User: My starting design is an antibody Fv against a bacterial thioredoxin-like fold domain-containing protein.

Target: MLTVRILGPGCVSCNRLHKTLIDILDELGLAADVENIHDLDEIWRHGVMMTPALVINGETKSAGRLPTPAQIKEWLQTAAAQSSG

Starting design: VH: DVQLQESGPSLVKPSQTLSLTCSVTGDSITSGSWSWIRKFPGNRLEYMGYVEVDGYAYYNPSLKSRISITRDTSKNQYYLDLNSVTTEDTATYYCANLNKNYWGQGTLVTVSA VL: DIVLTQSPATLSVTPGNSVSLSCRASQSVSSLLHWYQQKSHESPRLLIKFASRSLSGIPSRFSGSGSGTDFTLSINSVETEDFGMYFCQQGAFLPVTFGGGTKLEIK

In silico complex, binder last:
């Protein structure tokens, strides 16, 4: 099961990233545990100092930006292939 | 121990391209985000941008299309190219990884005719 | 861009006295504000992350407080090795921005 975490203070960018992720997961037919993390105590436990941040299967893929849909698709497909292995 | 070391010319003429190398030892540049930050005379710090784990880069809009940050994983190095420099680009340039709290020693680059 | 305004620009202090350095953000950065020390001819050294979390190995005389827009770095009983520049940095919004710095110098 893919895990996807969106870290940030609940800004517009964080919400847009979440919607983009859900749309791409649906397009790819992938199941994932997706969560927005707004709690600062929880965010620092992930070790990121810049937000919005995208974490897939515990690995930070981006910090302080909105990734393109193409980047997100590539990361999700790669993570899904590794999980099935 | 992780070390970041900047290298490149200390003097660049206006209108030329400033090119710097960051050599990283003790960690792989395929892990994390790797940044360039500069400090102007008068101690103002400017975040220039970073290259990510997948090779994609972010650039500060203040630098627009003048900046390029690239990497070579086989050499464990990443690079800064800043085009069309002016005397206002005179600064100490640092390579850094802010999330891992890595900083290079900094290299002064003077832009002067 | 998020503007971080540090005050005072210069702070003169006799060793043994305590000081507070201010950083104010132009809009809320939550607690994603970090403090660095930079001594002459050295790279920045991270002291405090997330407004109030000291790094391992940082003397206990350094502490941070604040959230949102108003942040304070406090140095209790300043020592001679503490003189130098202090910068705040926000990580909540791109681009990452730094404050203009406070110079801590001997009175």
């Amino acid at each position: 099961m893919l895990t996807v975490r969106i870290l940030g203070p609940g800004c517009v960018s964080c919400n847009r990233l979440h919607k983009t992720l859900i749309d791409i997961l649906d397009e790819l037919g992938l199941a994932a545990d997706v969560e927005n993390i707004h709690d600062l105590d929880e965010i620092w436990r992930h070790g990121v100092m810049m937000t919005p941040a995208l974490v897939i299967n515990g690995e930070t893929k981006s910090a302080g930006r909105l990734p393109t849909p193409a980047q997100i698709k590539e990361w999700l497909q790669t993570a899904a292939a590794q999980s099935s292995g | 121990d992780v070390q970041l070391q900047e290298s490149g010319p200390s003097l660049v003429k206006p209108s030329q391209t400033l090119s710097l190398t960051c050599s990283v030892t003790g960690d792989s540049i395929t892990s994390g985000s790797w940044s360039w930050i500069r400090k102007f005379p008068g101690n103002r710090l400017e975040y220039m941008g970073y290259v990510e784990v997948d090779g994609y880069a972010y650039y500060n809009p203040s630098l627009k299309s003048r900046i390029s940050i690239t990497r070579d994983t086989s050499k464990n190095q990443y690079y800064l190219d800043l085009n069309s420099v002016t005397t206002e680009d005179t600064a100490t340039y640092y390579c850094a990884n802010l999330n891992k709290n890595y900083w290079g020693q900094g290299t002064l680059v003077t832009v002067s005719a | 861009d998020i503007v971080l305004t540090q005050s005072p620009a210069t702070l003169s202090v006799t060793p043994g006295n305590s000081v507070s350095l201010s950083c104010r953000a132009s809009q809320s950065v939550s607690s994603l504000l970090h403090w660095y020390q930079q001594k002459s001819h050295e790279s920045p050294r991270l002291l405090i992350k997330f407004a109030s979390r000291s790094l391992s190995g940082i003397p206990s005389r350094f502490s941070g407080s604040g959230s949102g827009t108003d942040f304070t770095l406090s140095i209790n009983s300043v020592e001679t090795e503490d003189f130098g520049m202090y910068f705040c940095q926000q990580g909540a919004f791109l681009p990452v921005t730094f404050g203009g710095g406070t110079k801590l110098e001997i009175k």

How does it sit on the target?

Model: All structures and binding outcomes here are computed predictions, not measurements. Numbering is sequential along each chain, and heavy or light marks an antibody residue.

Target Met49 is central: light His34, Leu46 and Phe50 surround it, while light His34 and heavy Asn99 hydrogen-bond to its backbone. Light Phe50 and Arg53 rest against target Trp44, and light Ser30 and Leu32 meet target Leu40 and Thr51, respectively.

In CDR-L3, the backbones of light Gly91 and Ala92 hydrogen-bond to target Thr51, light Leu94 lies against target Gly64 and Arg65, and light Val96 touches target Met50. Heavy Glu52 forms a salt bridge with target Arg65.

User: With that as the parent sequence, would heavy Tyr50Phe/light Ser30Ile give a stronger or weaker binder?

Model: Weaker, by prediction. Heavy Tyr50 grazes target Ala63, Gly64 and Arg65, and light Ser30 meets target Leu40. Both mutations remove a hydroxyl, but the mutant has no reliable pose to show which matters.

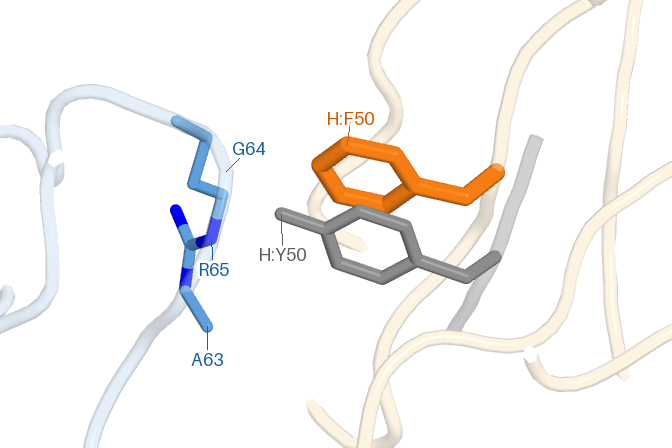
Heavy Tyr50Phe near target Ala63, Gly64 and Arg65, with the old side chain gray, the new one orange and target residues blue. These views use one predicted model apiece and draw its polar contacts as dashes; a bond that most other predictions lack is treated as absent in the text.

User: True or false: heavy Tyr50Ile/light Phe50Pro/light Arg53Ile binds less well than the parent sequence.

Model: True, it is predicted to bind less well. Its placement is uncertain, but replacing light Phe50 and Arg53 in CDR-L2 plausibly strips cover from target Trp44 and Met49.

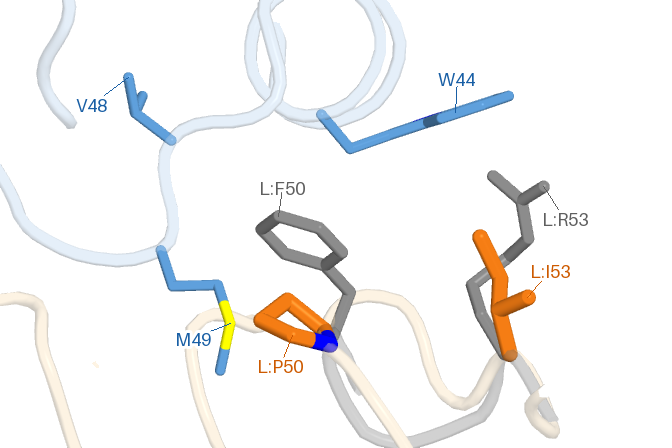
Light Phe50Pro/Arg53Ile, laid onto the parent's pose, near target Trp44, Val48 and Met49.

User: How would binding shift with heavy Glu52Gly/heavy Asn99Tyr/light Gly91Leu?

Model: It is expected to weaken greatly. No dependable structure emerges. Glycine cannot keep the salt bridge to target Arg65, and bulk at heavy 99 and light 91 may disrupt hydrogen bonds to the backbone of target Met49 and Thr51.

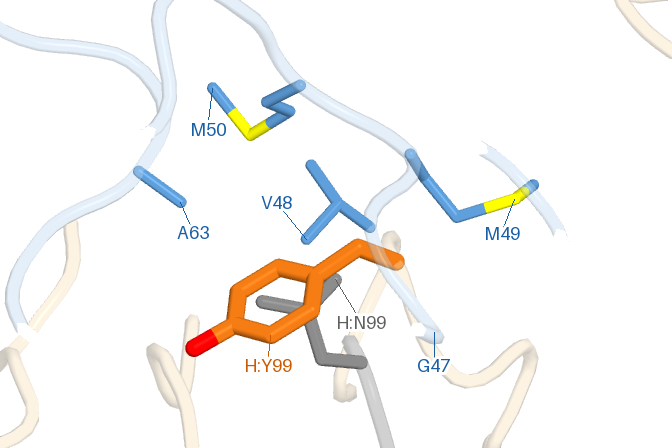
Heavy Asn99Tyr near target Gly47, Val48 and Met49.

User: Is heavy Tyr50Ile/light Ser31Thr/light His34Ser harmful or helpful?

Model: Very harmful, the prediction suggests. Heavy Tyr50 and light Ser31 only brush the target, whereas light His34 both packs and hydrogen-bonds at target Met49. Serine may be too short for that, though the mutant's pose is unresolved.

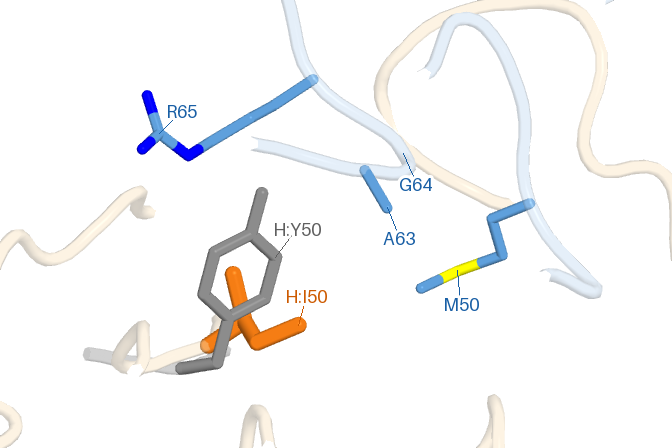
Heavy Tyr50Ile near target Met50, Ala63, Gly64 and Arg65.

User: Would you call heavy Leu98Ile/light Leu94Ser/light Val96Ile a stronger or weaker binder?

Model: Neither; predicted binding is comparable, so the parent sequence stays. Light Ser94 trades leucine's packing for a hydrogen bond to the backbone of target Gly64. Heavy Ile98 sits more snugly on target Met49, light Ile96 still meets target Met50, and heavy Tyr50 gains a hydrogen bond to target Arg65. Gains and losses seem to cancel.

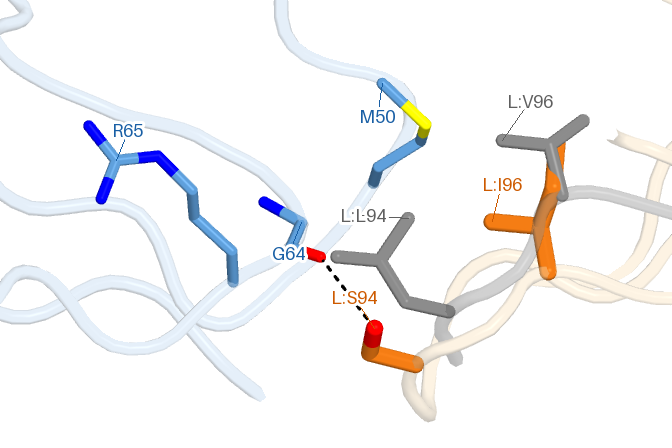
Light Leu94Ser/Val96Ile near target Met50, Gly64 and Arg65.

User: True or false: heavy Tyr56Thr/light Leu32Arg weakens binding.

Model: True, predicted binding falls sharply. Heavy Tyr56 only skims target Arg65 and Gln71, while light Leu32 rests on target Thr51. The mutant cannot be placed reliably, but arginine may bring charge into largely nonpolar surroundings.

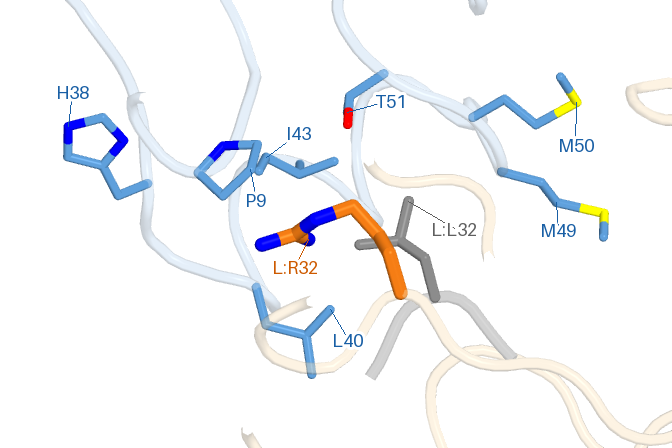
Light Leu32Arg near target Leu40, Ile43 and Thr51.

User: What happens to binding with heavy Asn99Ala/light Leu32Tyr?

Model: It is predicted to weaken. Alanine lacks the amide that heavy Asn99 offers the backbone of target Met49, and tyrosine enlarges the side chain against target Thr51. Without a trustworthy pose, neither mutation can be singled out.

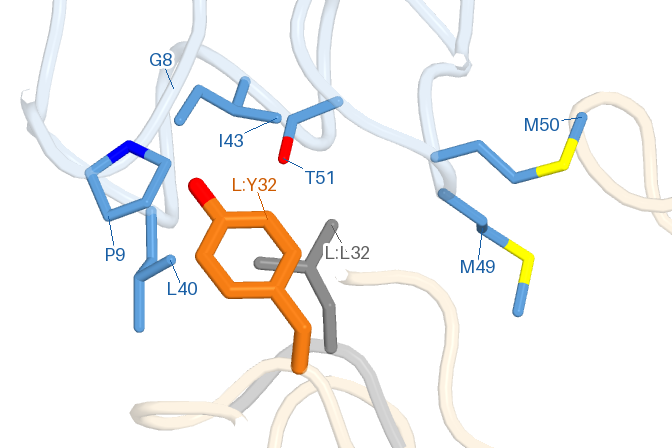
Light Leu32Tyr near target Pro9, Leu40, Ile43 and Thr51.

User: Does heavy Glu52Asp/heavy Asp54Ser/light Ser30Arg harm or help?

Model: It harms modelled binding greatly, leaving no convincing pose. The shorter aspartate may not reach target Arg65, and arginine may fit poorly beside target Leu40. Heavy Asp54 has only a glancing contact with target Trp75 to lose.

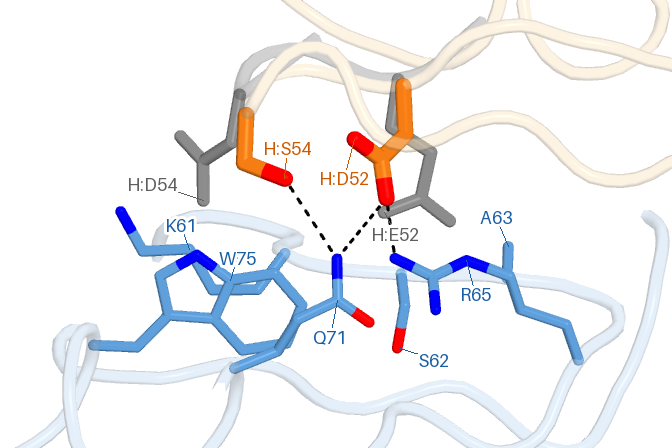
Heavy Glu52Asp/Asp54Ser near target Lys61, Arg65 and Trp75.

User: Would heavy Tyr56Leu/light Arg53Gly/light Leu94Met bind more strongly or more weakly?

Model: Neither; it is computed to be comparable and is not carried forward. Heavy Leu56 picks up target Thr68, light 94 moves from target Gly64 and Arg65 to Pro52, and light 53 lets go of target Trp44. That last contact appears dispensable or compensated.

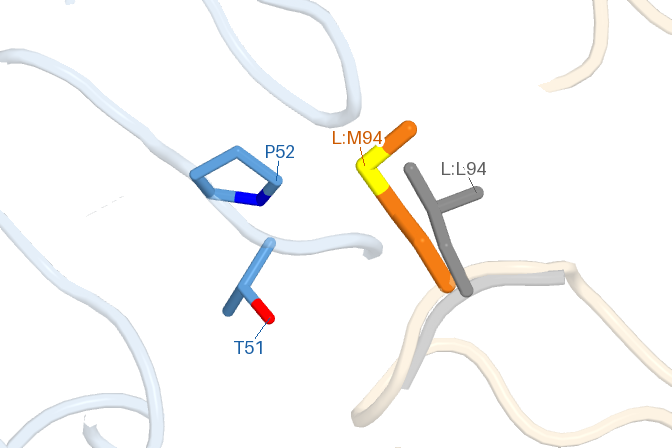
Light Leu94Met near target Thr51 and Pro52, with the parent laid onto the mutant's pose.

User: True or false: with heavy Asn99Asp/light Gly91Asp/light Ala92Pro, the antibody no longer binds as well.

Model: True, it is expected to bind far less well. The original residues all hydrogen-bond to target Met49 or Thr51. The new geometry is uncertain, but burying carboxylates is costly, and proline constrains the backbone and removes its amide hydrogen.

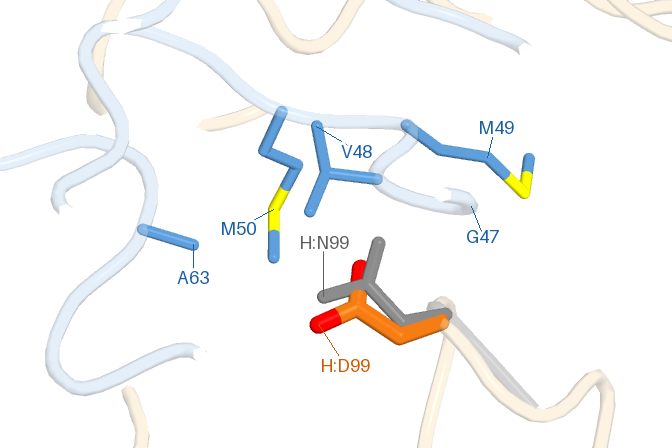
Heavy Asn99Asp, laid onto the parent's pose, near target Gly47, Val48 and Met49.

User: How would binding shift with light Leu32Tyr/Leu94Gly/Val96Leu?

Model: It is predicted to strengthen, and this mutant becomes the parent sequence. Light Tyr32 keeps target Thr51 and also reaches target Gly8, Pro9, Leu40 and Ile43. Light Gly94 exchanges packing for a backbone-to-backbone hydrogen bond with target Gly64, while light Leu96 stays on target Met50.

The pose shifts, bringing heavy Tyr50 and Tyr58 onto target Met50. Broader packing seems to outweigh the costs: heavy Glu52 loses its salt bridge, light His34 loses its hydrogen bond, and heavy Asp54 nears the like-charged target Glu59. Light Leu32Tyr also appears in an earlier, unfavorable mutant, so its companions evidently matter.

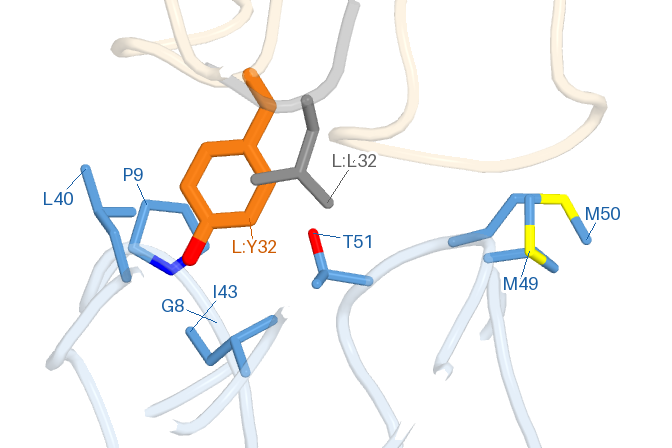
Light Leu32Tyr near target Gly8, Pro9, Leu40, Ile43 and Thr51.

User: Is heavy Tyr56Ile/light Lys49Glu/light Ala92Tyr harmful or helpful?

Model: Very harmful, by prediction, with no settled pose. Heavy Tyr56 has no stable contact in this parent, which points toward the light mutations. Glutamate reverses a framework charge against target Trp44, and tyrosine may crowd the backbone hydrogen bond to target Thr51.

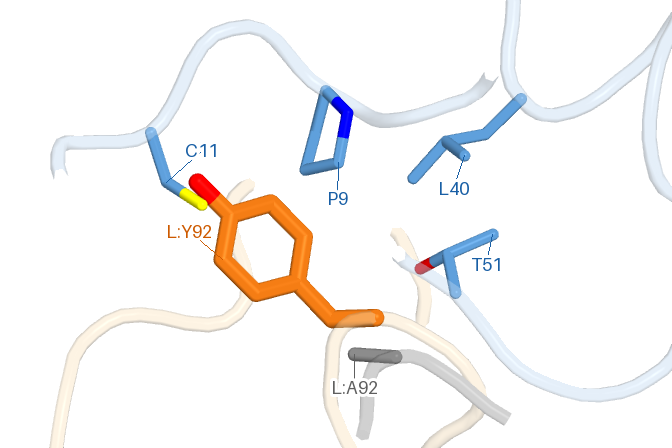
Light Ala92Tyr near target Pro9, Cys11, Leu40 and Thr51.

User: Would heavy Tyr58Arg/light Phe50Pro/light Phe93Pro make a stronger or weaker binder?

Model: Weaker, as modelled. Light Pro50 still meets target Leu40 and Trp44, but heavy 58 leaves target Met50 and light 93 leaves target Pro52. Light Tyr32 gains a hydrogen bond to the backbone of target Val48 while losing target Gly8 and Pro9. Reduced aromatic packing is a plausible cause.

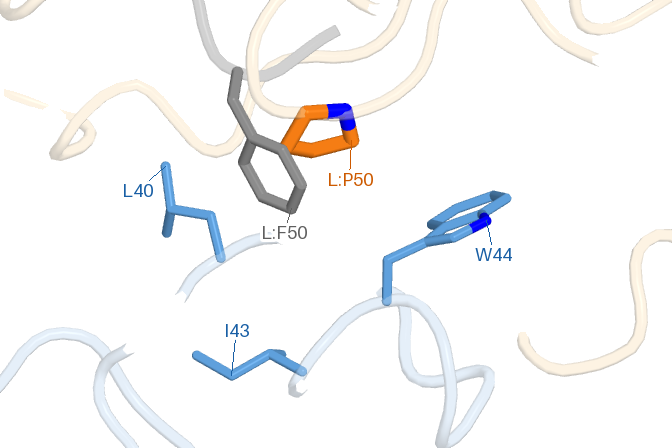
Light Phe50Pro near target Leu40, Ile43 and Trp44.

User: True or false: light Tyr32Arg/Phe50Trp/Phe93Ser binds less well than the parent sequence.

Model: True, predicted binding is much weaker. The mutant gives up the broadly packed ring of light Tyr32 and the ring against target Pro52, while enlarging the one on target Leu40 and Trp44. No credible pose separates these effects, though charge at light 32 is again suspect.

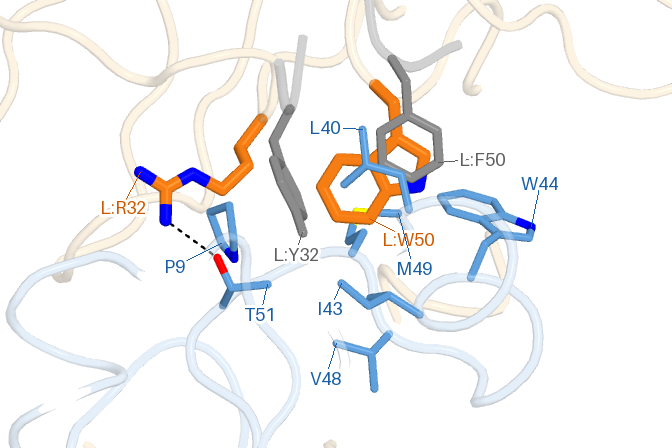
Light Tyr32Arg/Phe50Trp near target Leu40, Ile43, Trp44 and Thr51.

User: How would binding respond to heavy Tyr56Asp/light Tyr32Lys?

Model: It is expected to weaken greatly. The mutant's placement is unclear, but heavy Tyr56 has little contact to lose, and lysine is probably a poor substitute for a ring against nonpolar target Pro9, Leu40 and Ile43.

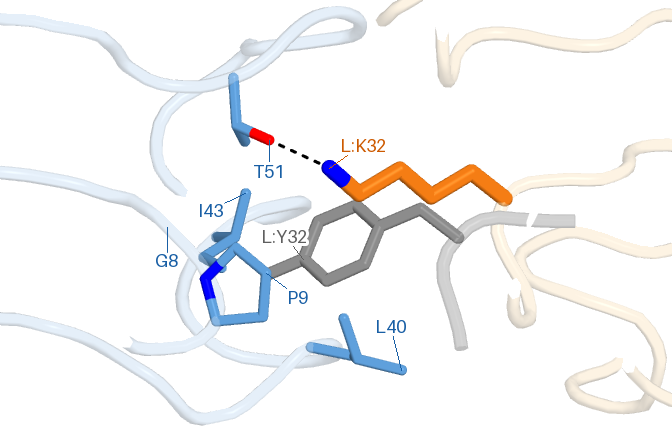
Light Tyr32Lys near target Pro9, Leu40 and Ile43.

User: Is light Phe50Trp/Pro95His harmful or helpful?

Model: Helpful, the prediction suggests, and both mutations enter the parent sequence. Light Trp50 keeps target Leu40 and Trp44, adds target Ile43, and hydrogen-bonds to the backbone of target Leu40, which phenylalanine's ring cannot do. Light His95, like the proline, only grazes the target.

Heavy Glu52 regains its salt bridge, and new hydrogen bonds join heavy Asp54 to target Trp75 and light Tyr32 to target Gly8. Light Ser30 loses target Pro9, and light Gly91 loses a hydrogen bond to target Thr51. The benefit may therefore be spread across the interface.

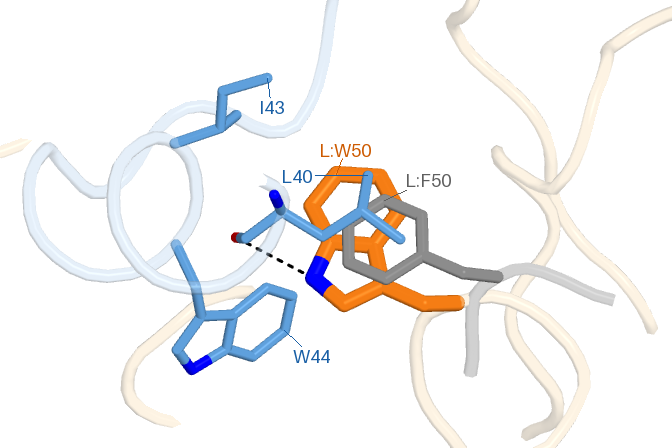
Light Phe50Trp near target Leu40, Ile43 and Trp44.

User: Would you call heavy Glu52Asn/light Tyr32Phe/light Trp50Phe stronger or weaker?

Model: Stronger, by prediction, so it becomes the parent sequence. Heavy Asn52 trades the salt bridge for a hydrogen bond to the backbone of target Lys61. Both light rings lose their hydrogen bonds and some packing: Phe32 keeps target Ile43 and Thr51, and Phe50 keeps target Leu40 and Trp44. Heavy Asp54 also loses its bond to target Trp75.

In return, heavy Tyr56 settles against target Ser62 and Gln71, and light Gly94 gains a backbone hydrogen bond with target Arg65. These gains may compensate, but the contacts alone do not explain the improvement.

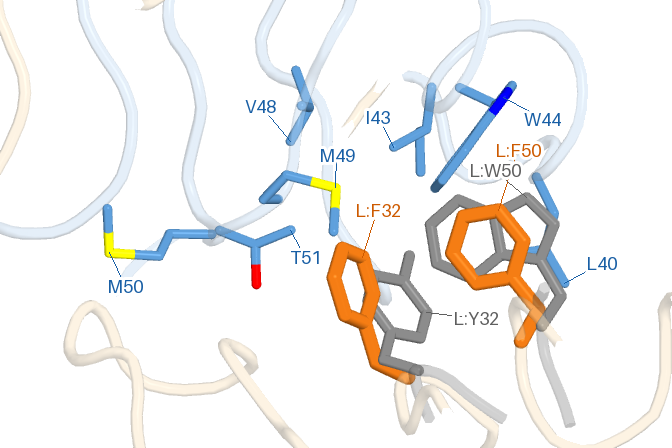
Light Tyr32Phe/Trp50Phe near target Leu40, Ile43, Trp44 and Thr51.

User: Which design is best overall?

Model: That latest mutant, which has a confidently modelled interface and is predicted to bind far better than the start. It carries heavy Glu52Asn and light Leu32Phe/Leu94Gly/Pro95His/Val96Leu.

Final design: VH: DVQLQESGPSLVKPSQTLSLTCSVTGDSITSGSWSWIRKFPGNRLEYMGYVNVDGYAYYNPSLKSRISITRDTSKNQYYLDLNSVTTEDTATYYCANLNKNYWGQGTLVTVSA VL: DIVLTQSPATLSVTPGNSVSLSCRASQSVSSFLHWYQQKSHESPRLLIKFASRSLSGIPSRFSGSGSGTDFTLSINSVETEDFGMYFCQQGAFGHLTFGGGTKLEIK

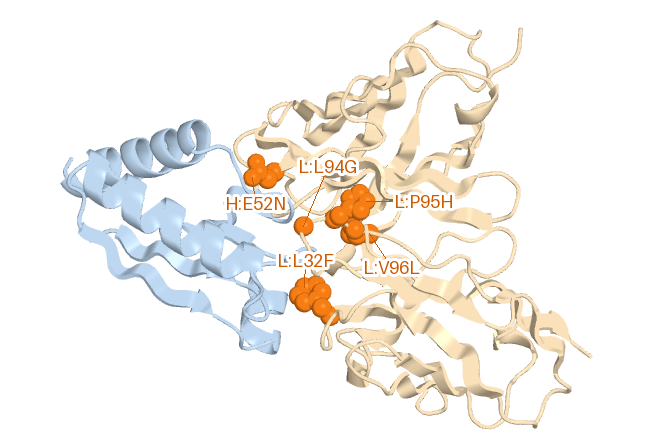
The whole final complex, with the target pale blue, the binder pale orange and side chains that differ from the start as orange spheres.

User: What does this target want from a binder?

Model: The predictions favor nonpolar cover over target Leu40, Ile43, Trp44, Met49 and Met50. That means an uncharged ring at light 32, phenylalanine or tryptophan at light 50, light His34 and heavy Leu98 against target Met49, and an aliphatic light 96 joining heavy Tyr47, Tyr50 and Tyr58 around target Met50.

They also favor hydrogen bonds involving backbone. Small residues at light 91, 92 and 94 appear to let CDR-L3 approach target Thr51 and Arg65, while heavy Asn52 and Asn99 reach the backbone of target Lys61 and Trp44 in the final pose. Salt bridges link heavy Asp54 to target Lys61 and light Arg53 to target Asp41, whereas the one to target Arg65 is replaceable.

The predictions disfavor mutants with positive charge at light 32, larger residues or proline at light 91 and 92, proline at light 50, or replacements for heavy Asn99 or light His34. Every mutant combines mutations, so each preference remains an inference.